Interviewer: A tryptophan sits in a loop at one end of an otherwise helical site on our target, an ESAT-6-like protein from Nocardia. The target's sequence is: MAHQILQVGLAQLRRGASRFAEHHGDLSGVMADIHRGHDRLQDTWSGASADAIHEVWDALHPRVRAHIDRITTHAEHLNSAATTYQSIDSDNASDIGGTAAQRKV

The starting minibinder, which lays two helices along that site, is: MDDDDDDDDDDLLKFAFSLLRFFIKFFKFAVEMLSIISSNPNDDNDETIDAAAELYDLAKEVAPIALLLLRLLNKPKKKDDDDD

Backbone model:
């Protein structure tokens, strides 16, 4: 029972890290699409409304990008925690069932 | 060749859809973050607290985009939005 709970905890940490990496890629990709669309608007649309959008986006883009990049830091922290717990558990050598289940694709 | 494309008002619409897609992706991320927090309601988990605070800050910074999007979509466009 305690071994199974530990294996679920490790799997959740690794899944969380993988999910964060996926969200980072998705958000980064949409951010690139928005930047390209904004660049086209700068070429084709002018006036007070266009100026307002450019000002908002120029202020927001680097801040949102910084938050998106911090997602990778959280993913790395989750991975480091999982690696540390797995290293300790491997030394105890009671983790054969969990390793087999993990390799079962 | 077809760079003039058939629907010229689409640049603004495409920009708006890209903003909406970002909101959808951000919302998916927020829901998953909250799911992780709910599964581990541990007040001593600094990583969870930091992630929640960062999510809240990001949501606050995204709000001006939503207001701008609403203004763009609600503006009455009497001009034909073909080529300018």
């Amino acid at each position: 029972m305690a071994h199974q709970i530990l294996q679920v905890g490790l799997a959740q940490l690794r899944r969380g890290a993988s999910r964060f990496a996926e969200h980072h890629g998705d958000l980064s990709g949409v951010m690139a699409d928005i930047h390209r669309g904004h660049d086209r608007l700068q070429d084709t649309w002018s006036g007070a409304s266009a100026d307002a959008i450019h000002e908002v986006w120029d202020a927001l883009h680097p801040r949102v990008r910084a938050h998106i990049d911090r997602i990778t830091t959280h993913a790395e922290h989750l991975n480091s925690a999982a690696t540390t717990y797995q290293s300790i558990d491997s030394d105890n050598a009671s983790d054969i069932g969990g390793t087999a289940a993990q390799r079962k694709v | 060749m077809d760079d003039d494309d058939d629907d010229d008002d689409d640049d603004l619409l495409k920009f708006a859809f890209s903003l909406l897609r970002f909101f959808i992706k951000f919302f998916k991320f927020a829901v998953e973050m909250l799911s992780i927090i709910s599964s581990n309601p541990n007040d001593d988990n600094d990583e969870t607290i930091d992630a929640a605070a960062e999510l809240y800050d990001l949501a606050k910074e995204v709000a001006p985009i939503a207001l701008l999007l609403l203004r763009l979509l609600n503006k009455p466009k009497k001009k034909d939005d073909d080529d300018d």

Designer: The structures and effects here come from a model, so they are plausible predictions that remain unverified by measurement.

Interviewer: Does binding survive F29D with K75H intact?

Designer: The binder's Phe29 rests against the target's Phe20, His23 and Ile71; Lys75 has no stable partner. Predicted binding weakens drastically, and no reliable pose emerges. Putting a charge into that largely nonpolar patch is the likelier cause.

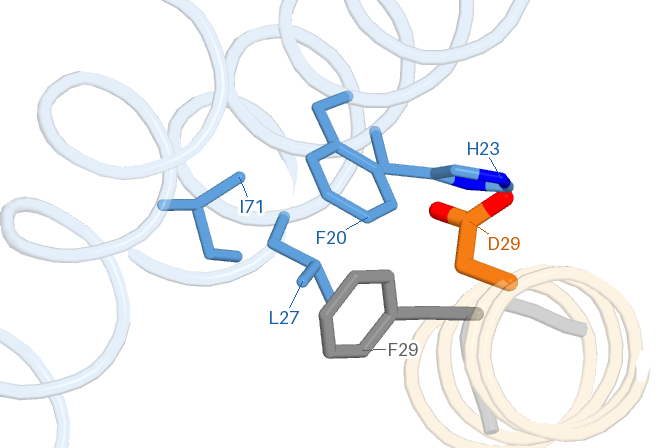
F29D overlaid on the earlier pose near target Phe20, His23, Leu27 and Ile71, with the old side chain gray, the new orange and the target's residues blue. The close-ups each come from a single predicted structure, whose polar contacts are dashed; only those that persist from model to model count as bonds in the text.

Interviewer: How do E47F and L58Q alter the interaction?

Designer: Glu47 hydrogen-bonds to the target's His74 and His77, and Leu58 touches its Val64 and His67. The modelled interaction is essentially unaltered. Phe47 meets His77 and Leu78, while Gln58 bonds to the His67 backbone, so gains may offset losses.

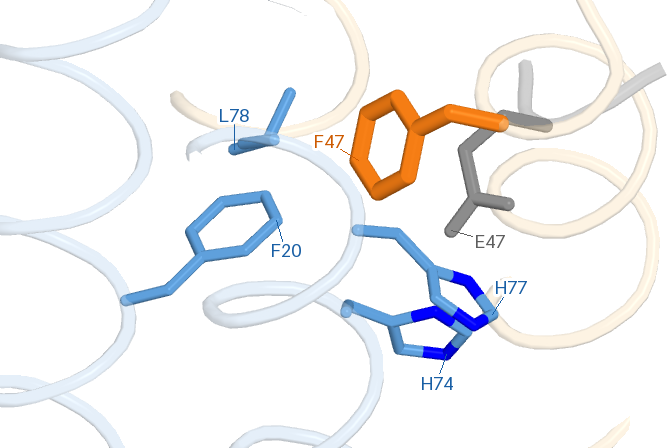
E47F beside target Phe20, His74, His77 and Leu78.

Interviewer: Are F22M and L68S worth making?

Designer: Phe22 nestles among the target's Leu27, Val30, Met31, Ile34, Val64 and Ile68; the binder's Leu68 covers target Ile53 and Val56. Probably not: binding is predicted to fall. Met22 keeps only Val30 and Ile34, and Ser68 loses touch, suggesting too much hydrophobic contact is surrendered.

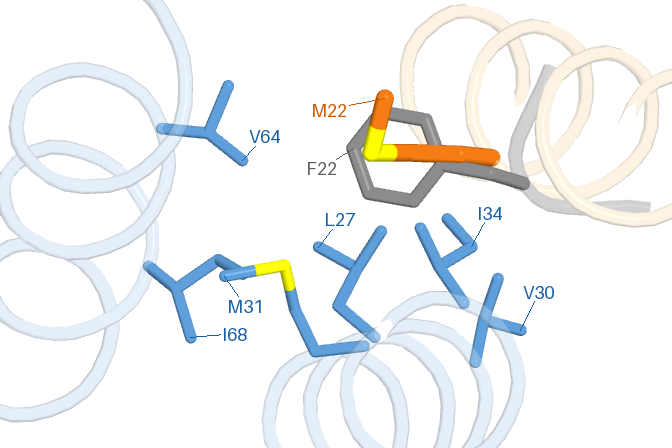
F22M amid target Leu27, Val30, Met31, Ile34, Val64 and Ile68.

Interviewer: Does the binder bind better with D11G?

Designer: Asp11 forms a salt bridge with the target's Arg40. Predicted binding is about the same. Gly11 merely grazes Leu41, so that bridge seems dispensable.

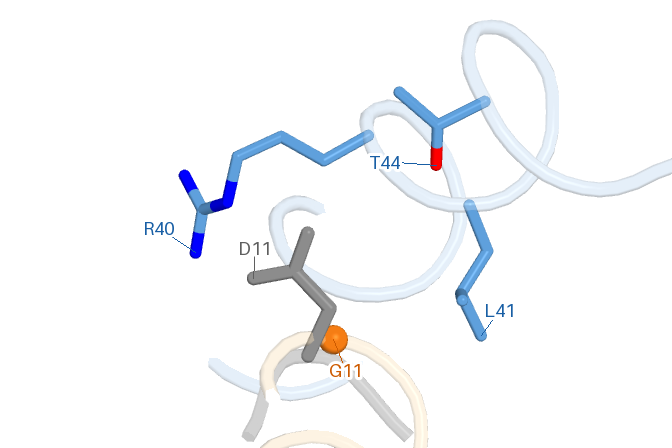
D11G near target Arg40, Leu41 and Thr44.

Interviewer: Should I36F enhance or reduce affinity?

Designer: Ile36 touches the target's Phe20. The change is expected to be enhancing, and this design becomes the incumbent. Phe36 keeps Phe20 and adds Leu13, Gly16 and Leu78, the larger ring apparently filling nonpolar space beyond isoleucine's reach.

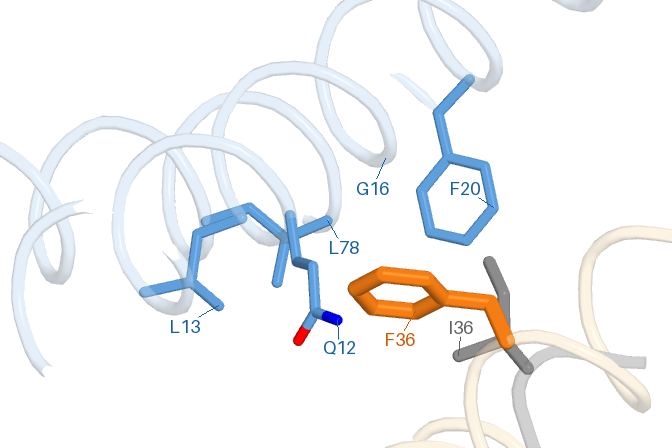
I36F with target Gln12, Leu13, Gly16, Phe20 and Leu78.

Interviewer: Is binding gained or reduced with F26L and E47R?

Designer: In the incumbent, Phe26 just brushes the target's Leu27, and Glu47 its His77. Predicted binding hardly moves. Leu26 settles against Leu27 and Arg47 hydrogen-bonds to His77, without evident benefit.

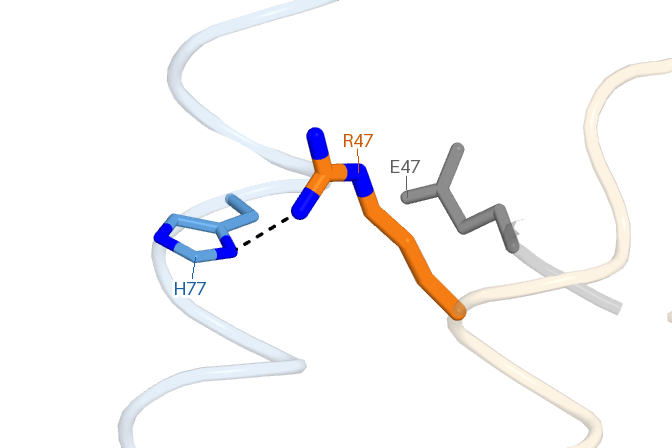
E47R beside target His77.

Interviewer: Does binding hold up under F15W and E54I?

Designer: Phe15 lies against the target's Ile34, Gly37, His38, Leu41 and Trp57. Glu54 contacts His74 and pairs with Arg70. Yes, predicted binding improves, and both changes are kept. Trp15 adds Ile53 and a hydrogen bond to the Ile34 backbone, which phenylalanine cannot donate. Ile54 trades the salt bridge for contact with Ile71. Either could be responsible.

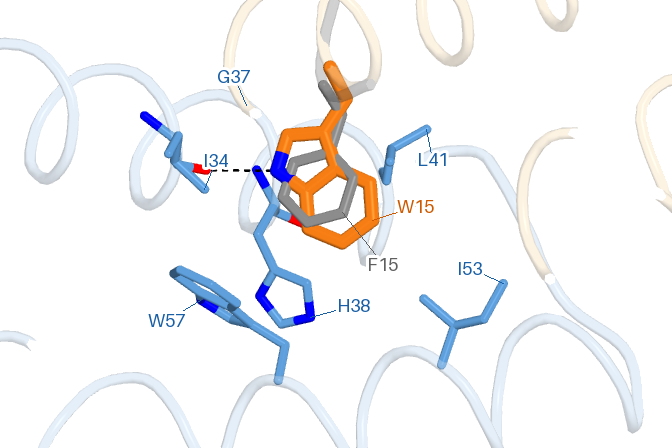
F15W among target Ile34, Gly37, His38, Leu41, Ile53 and Trp57.

Interviewer: What do L19E, D57E and L68R do to the interaction?

Designer: Leu19 touches the target's Ile34, Asp57 its His67 and Arg70, and Leu68 its Ile53, Val56 and Trp57. The modelled interaction is greatly diminished. Glu19 makes only glancing contact, Glu57 lacks Asp57's salt bridge to Arg70, and Arg68 finds no lasting partner. Charges probably suit these hydrophobic surfaces poorly.

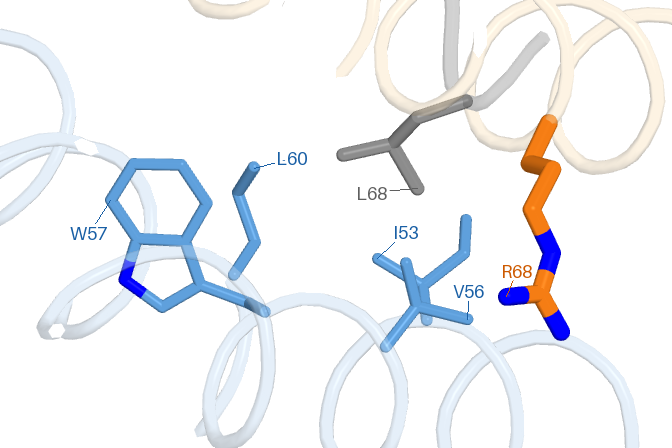
L68R near target Ile53, Val56, Trp57 and Leu60.

Interviewer: Would E47L with P64I be worthwhile?

Designer: Glu47 now leans on the target's Leu78, and Pro64 on its Leu60. Probably, yes: a gain is predicted, giving a new incumbent. Leu47 covers His77 and Leu78, while Ile64 retains Leu60. Replacing proline may steady the binder's second helix, though neither change is isolated.

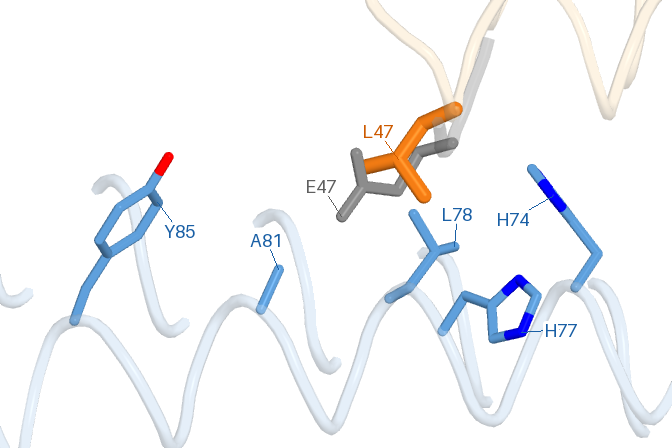
E47L with target His74, His77, Leu78, Ala81 and Tyr85.

Interviewer: Is binding better with F22L and N40V?

Designer: Phe22 contacts the target's Leu27, Val30, Met31, Ile34 and Ile68; the binder's Asn40 sits unengaged in a loop. No, the prediction is about level. Leu22 retains Val30, Met31 and Ile34, which apparently suffices, and Val40 stays clear of the target.

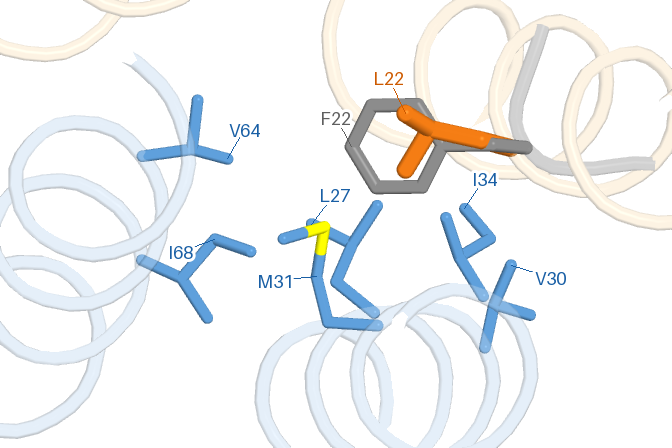
F22L amid target Leu27, Val30, Met31, Ile34, Val64 and Ile68.

Interviewer: Are K25Q, A53I and I54W affinity-enhancing or affinity-reducing?

Designer: Lys25 pairs with the target's Asp26 and touches Val30, Ala53 skims Arg70, and Ile54 meets Arg70 and His74. They are expected to be strongly reducing. Gln25 shifts to Leu27, the binder's Ile53 has no steady partner, and Trp54 bonds to the His67 backbone. Lys25 and Asp57 lose their salt bridges; tryptophan's bulk may disturb the fit.

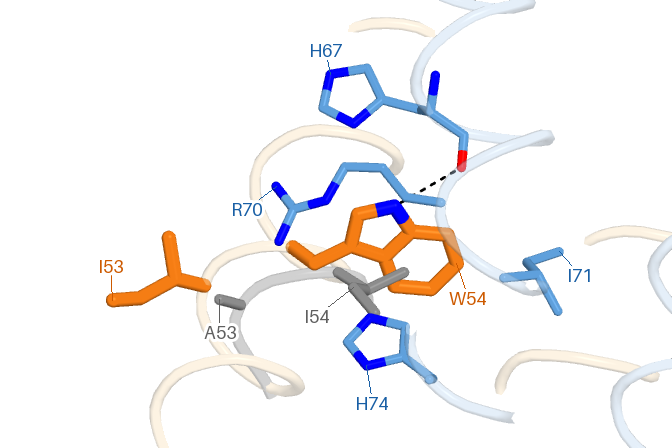
I54W and A53I near target His67, Arg70, Ile71 and His74.

Interviewer: Do S18V and L72D gain binding or reduce it?

Designer: Ser18 touches the target's Ile34, while Leu72 lies against its Ile53 and that loop tryptophan, Trp45. Predicted binding is sharply reduced. Val18 adds Asp33; Asp72 keeps Trp45 but swaps Ile53 for Ser49. A carboxylate in that nonpolar corner is the likelier problem.

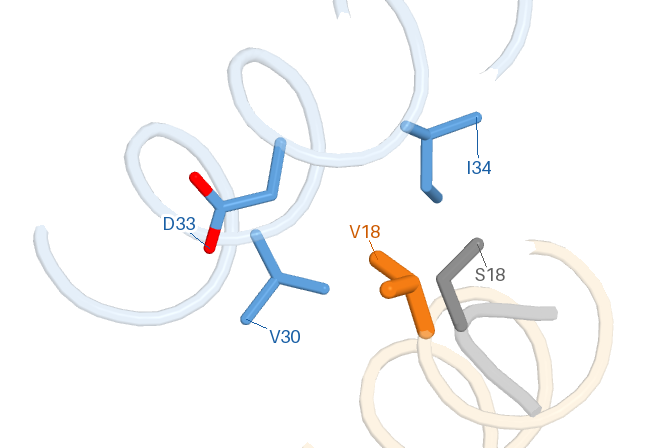
S18V beside target Val30, Asp33 and Ile34.

Interviewer: Does binding survive E32D?

Designer: Glu32 forms a salt bridge with the target's Arg19 and a hydrogen bond with His23. Yes, it is predicted to stay intact, without improving. The shorter acid preserves both links.

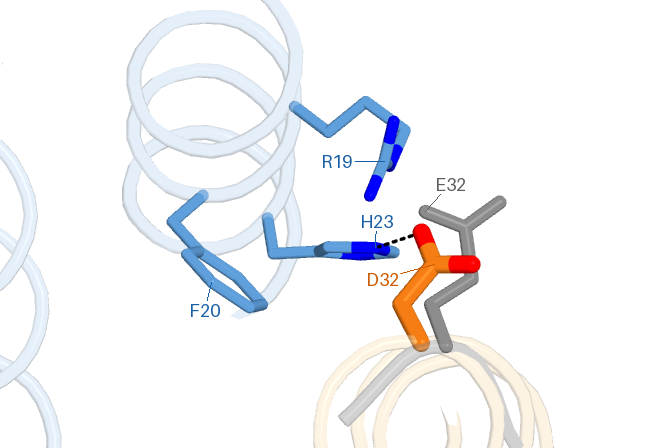
E32D with target Arg19, Phe20 and His23.

Interviewer: How is the interaction affected by F29Y, I54D and R71K?

Designer: Phe29 touches the target's Phe20, His23, Leu27 and Ile71, Ile54 its Arg70 and His74, and Arg71 nothing consistently. The predicted interaction is diminished. Tyr29 keeps the same neighbours and Lys71 remains unengaged. Asp54 bonds to His74 and pairs with Arg70 as Asp57 loses that bridge, so the acids may compete.

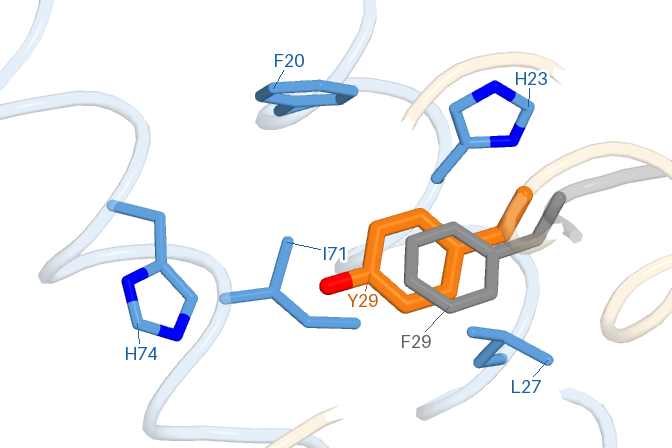
F29Y among target Phe20, His23, Leu27, Ile71 and His74.

Interviewer: Is E32D worth it alongside L72A?

Designer: Glu32 links to the target's Arg19 and His23, and Leu72 rests on Trp45 and Ile53. Not for binding; little change is expected. Asp32 holds both links, and Ala72 keeps only Trp45. That suggests the earlier Asp72 suffers more from charge than from lost bulk.

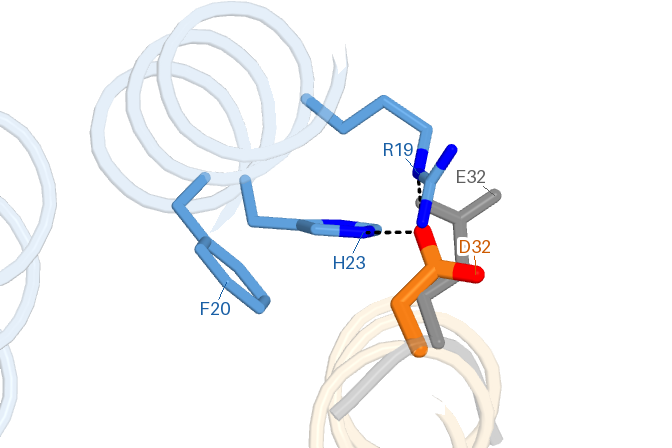
E32D beside target Arg19, Phe20 and His23.

Interviewer: Does the binder bind better with S18L, M33S and D82F?

Designer: Ser18 meets the target's Ile34, Met33 its Phe20 and His74, and Asp82 has no regular partner. Yes, predicted binding is better, and all three join the incumbent. Leu18 spans Asp33 and Ile34, Phe82 reaches Trp45, and Ser33 scarcely contacts Phe20. The new hydrophobic contacts plausibly outweigh the lost methionine.

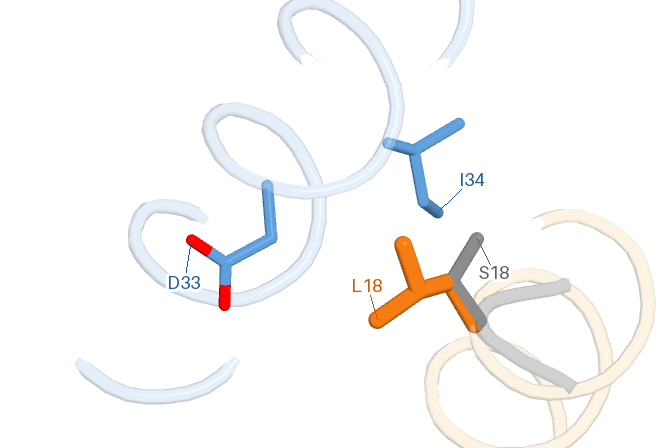
S18L against target Asp33 and Ile34.

Interviewer: Would K25L, F29L and L68M enhance or reduce affinity?

Designer: Lys25 lies along the target's Asp26, Leu27 and Val30, Phe29 meets its Phe20, His23, Leu27 and Ile71, and Leu68 touches Val56. A large reduction is expected. Leu25 and Met68 keep their neighbours, but Leu29 loses Leu27 and Ile71. It may underfill the pocket, though losing lysine's charge could also matter.

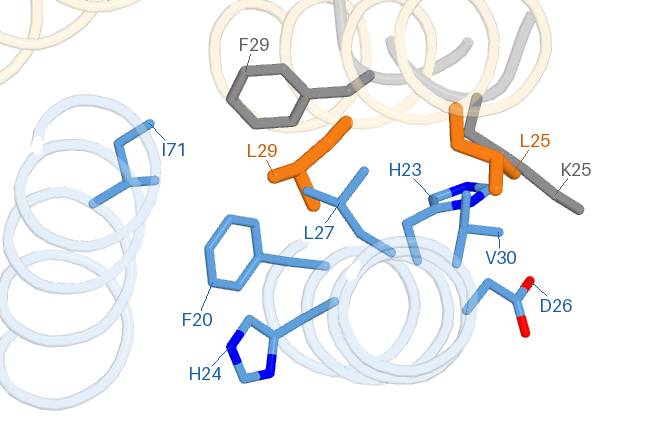
F29L and K25L near target Phe20, His23, His24, Asp26, Leu27, Val30 and Ile71.

Interviewer: Is binding gained or reduced with D50N?

Designer: Asp50 hydrogen-bonds to the target's His74. Neither; predicted binding is about unchanged. Asn50 keeps the bond, so the charge appears unnecessary.

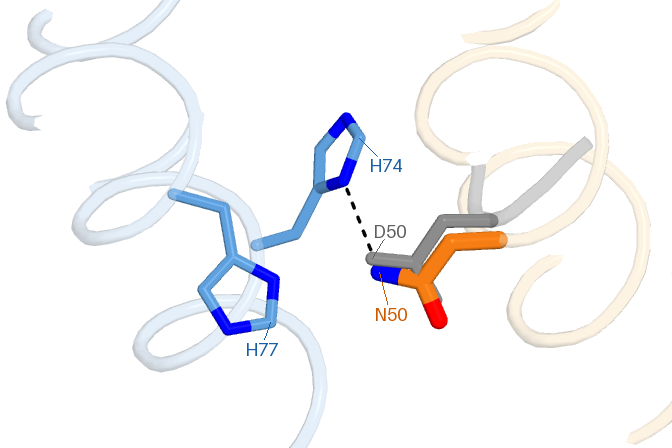
D50N beside target His74 and His77.

Interviewer: Which design comes out best overall?

Designer: The one carrying I36F, F15W, E54I, E47L, P64I, S18L, M33S and D82F. It is predicted to bind far better than the start, with a confidently modelled interface: MDDDDDDDDDDLLKWAFLLLRFFIKFFKFAVESLSFISSNPNDDNDLTIDAAAILYDLAKEVAIIALLLLRLLNKPKKKDDFDD

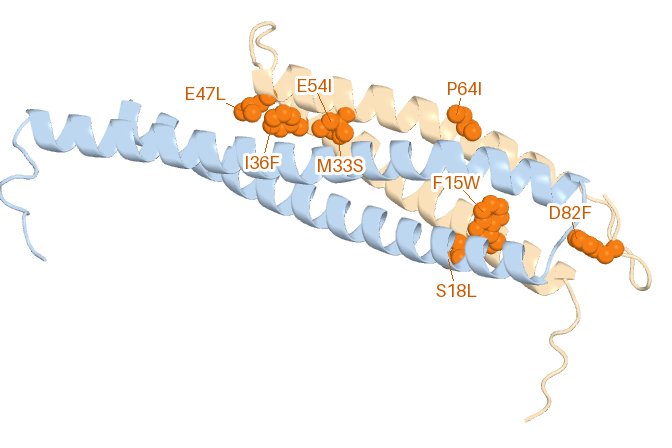
The final complex, with the target pale blue, the binder pale orange and side chains differing from the start as orange spheres.

Interviewer: So what does this target want from a binder?

Designer: The predictions favor broad hydrophobic coverage. On the binder's first helix, that means Trp15 beside the target's Ile34 and Trp57, leucines at 18 and 19, phenylalanine or leucine at 22, and Phe29 and Phe36 around target Phe20. On the second, they favor aliphatic residues at 47, 54, 64 and 68. Leu72 and the loop's Phe82 cover target Trp45, though alanine is tolerated at 72.

Polar partners complete the interface: an acid at 32 for the target's Arg19, Asp57 for Arg70, Glu61 for Arg63, and aspartate or asparagine at 50 for His74.

The predictions argue against charges at binder positions 19, 29, 68 and 72, tryptophan or aspartate at 54, and replacing Lys25, Phe29 or Leu68. Those cautions all come from combined changes, so each position's share remains uncertain. Of the gains, only that of Phe36 is isolated.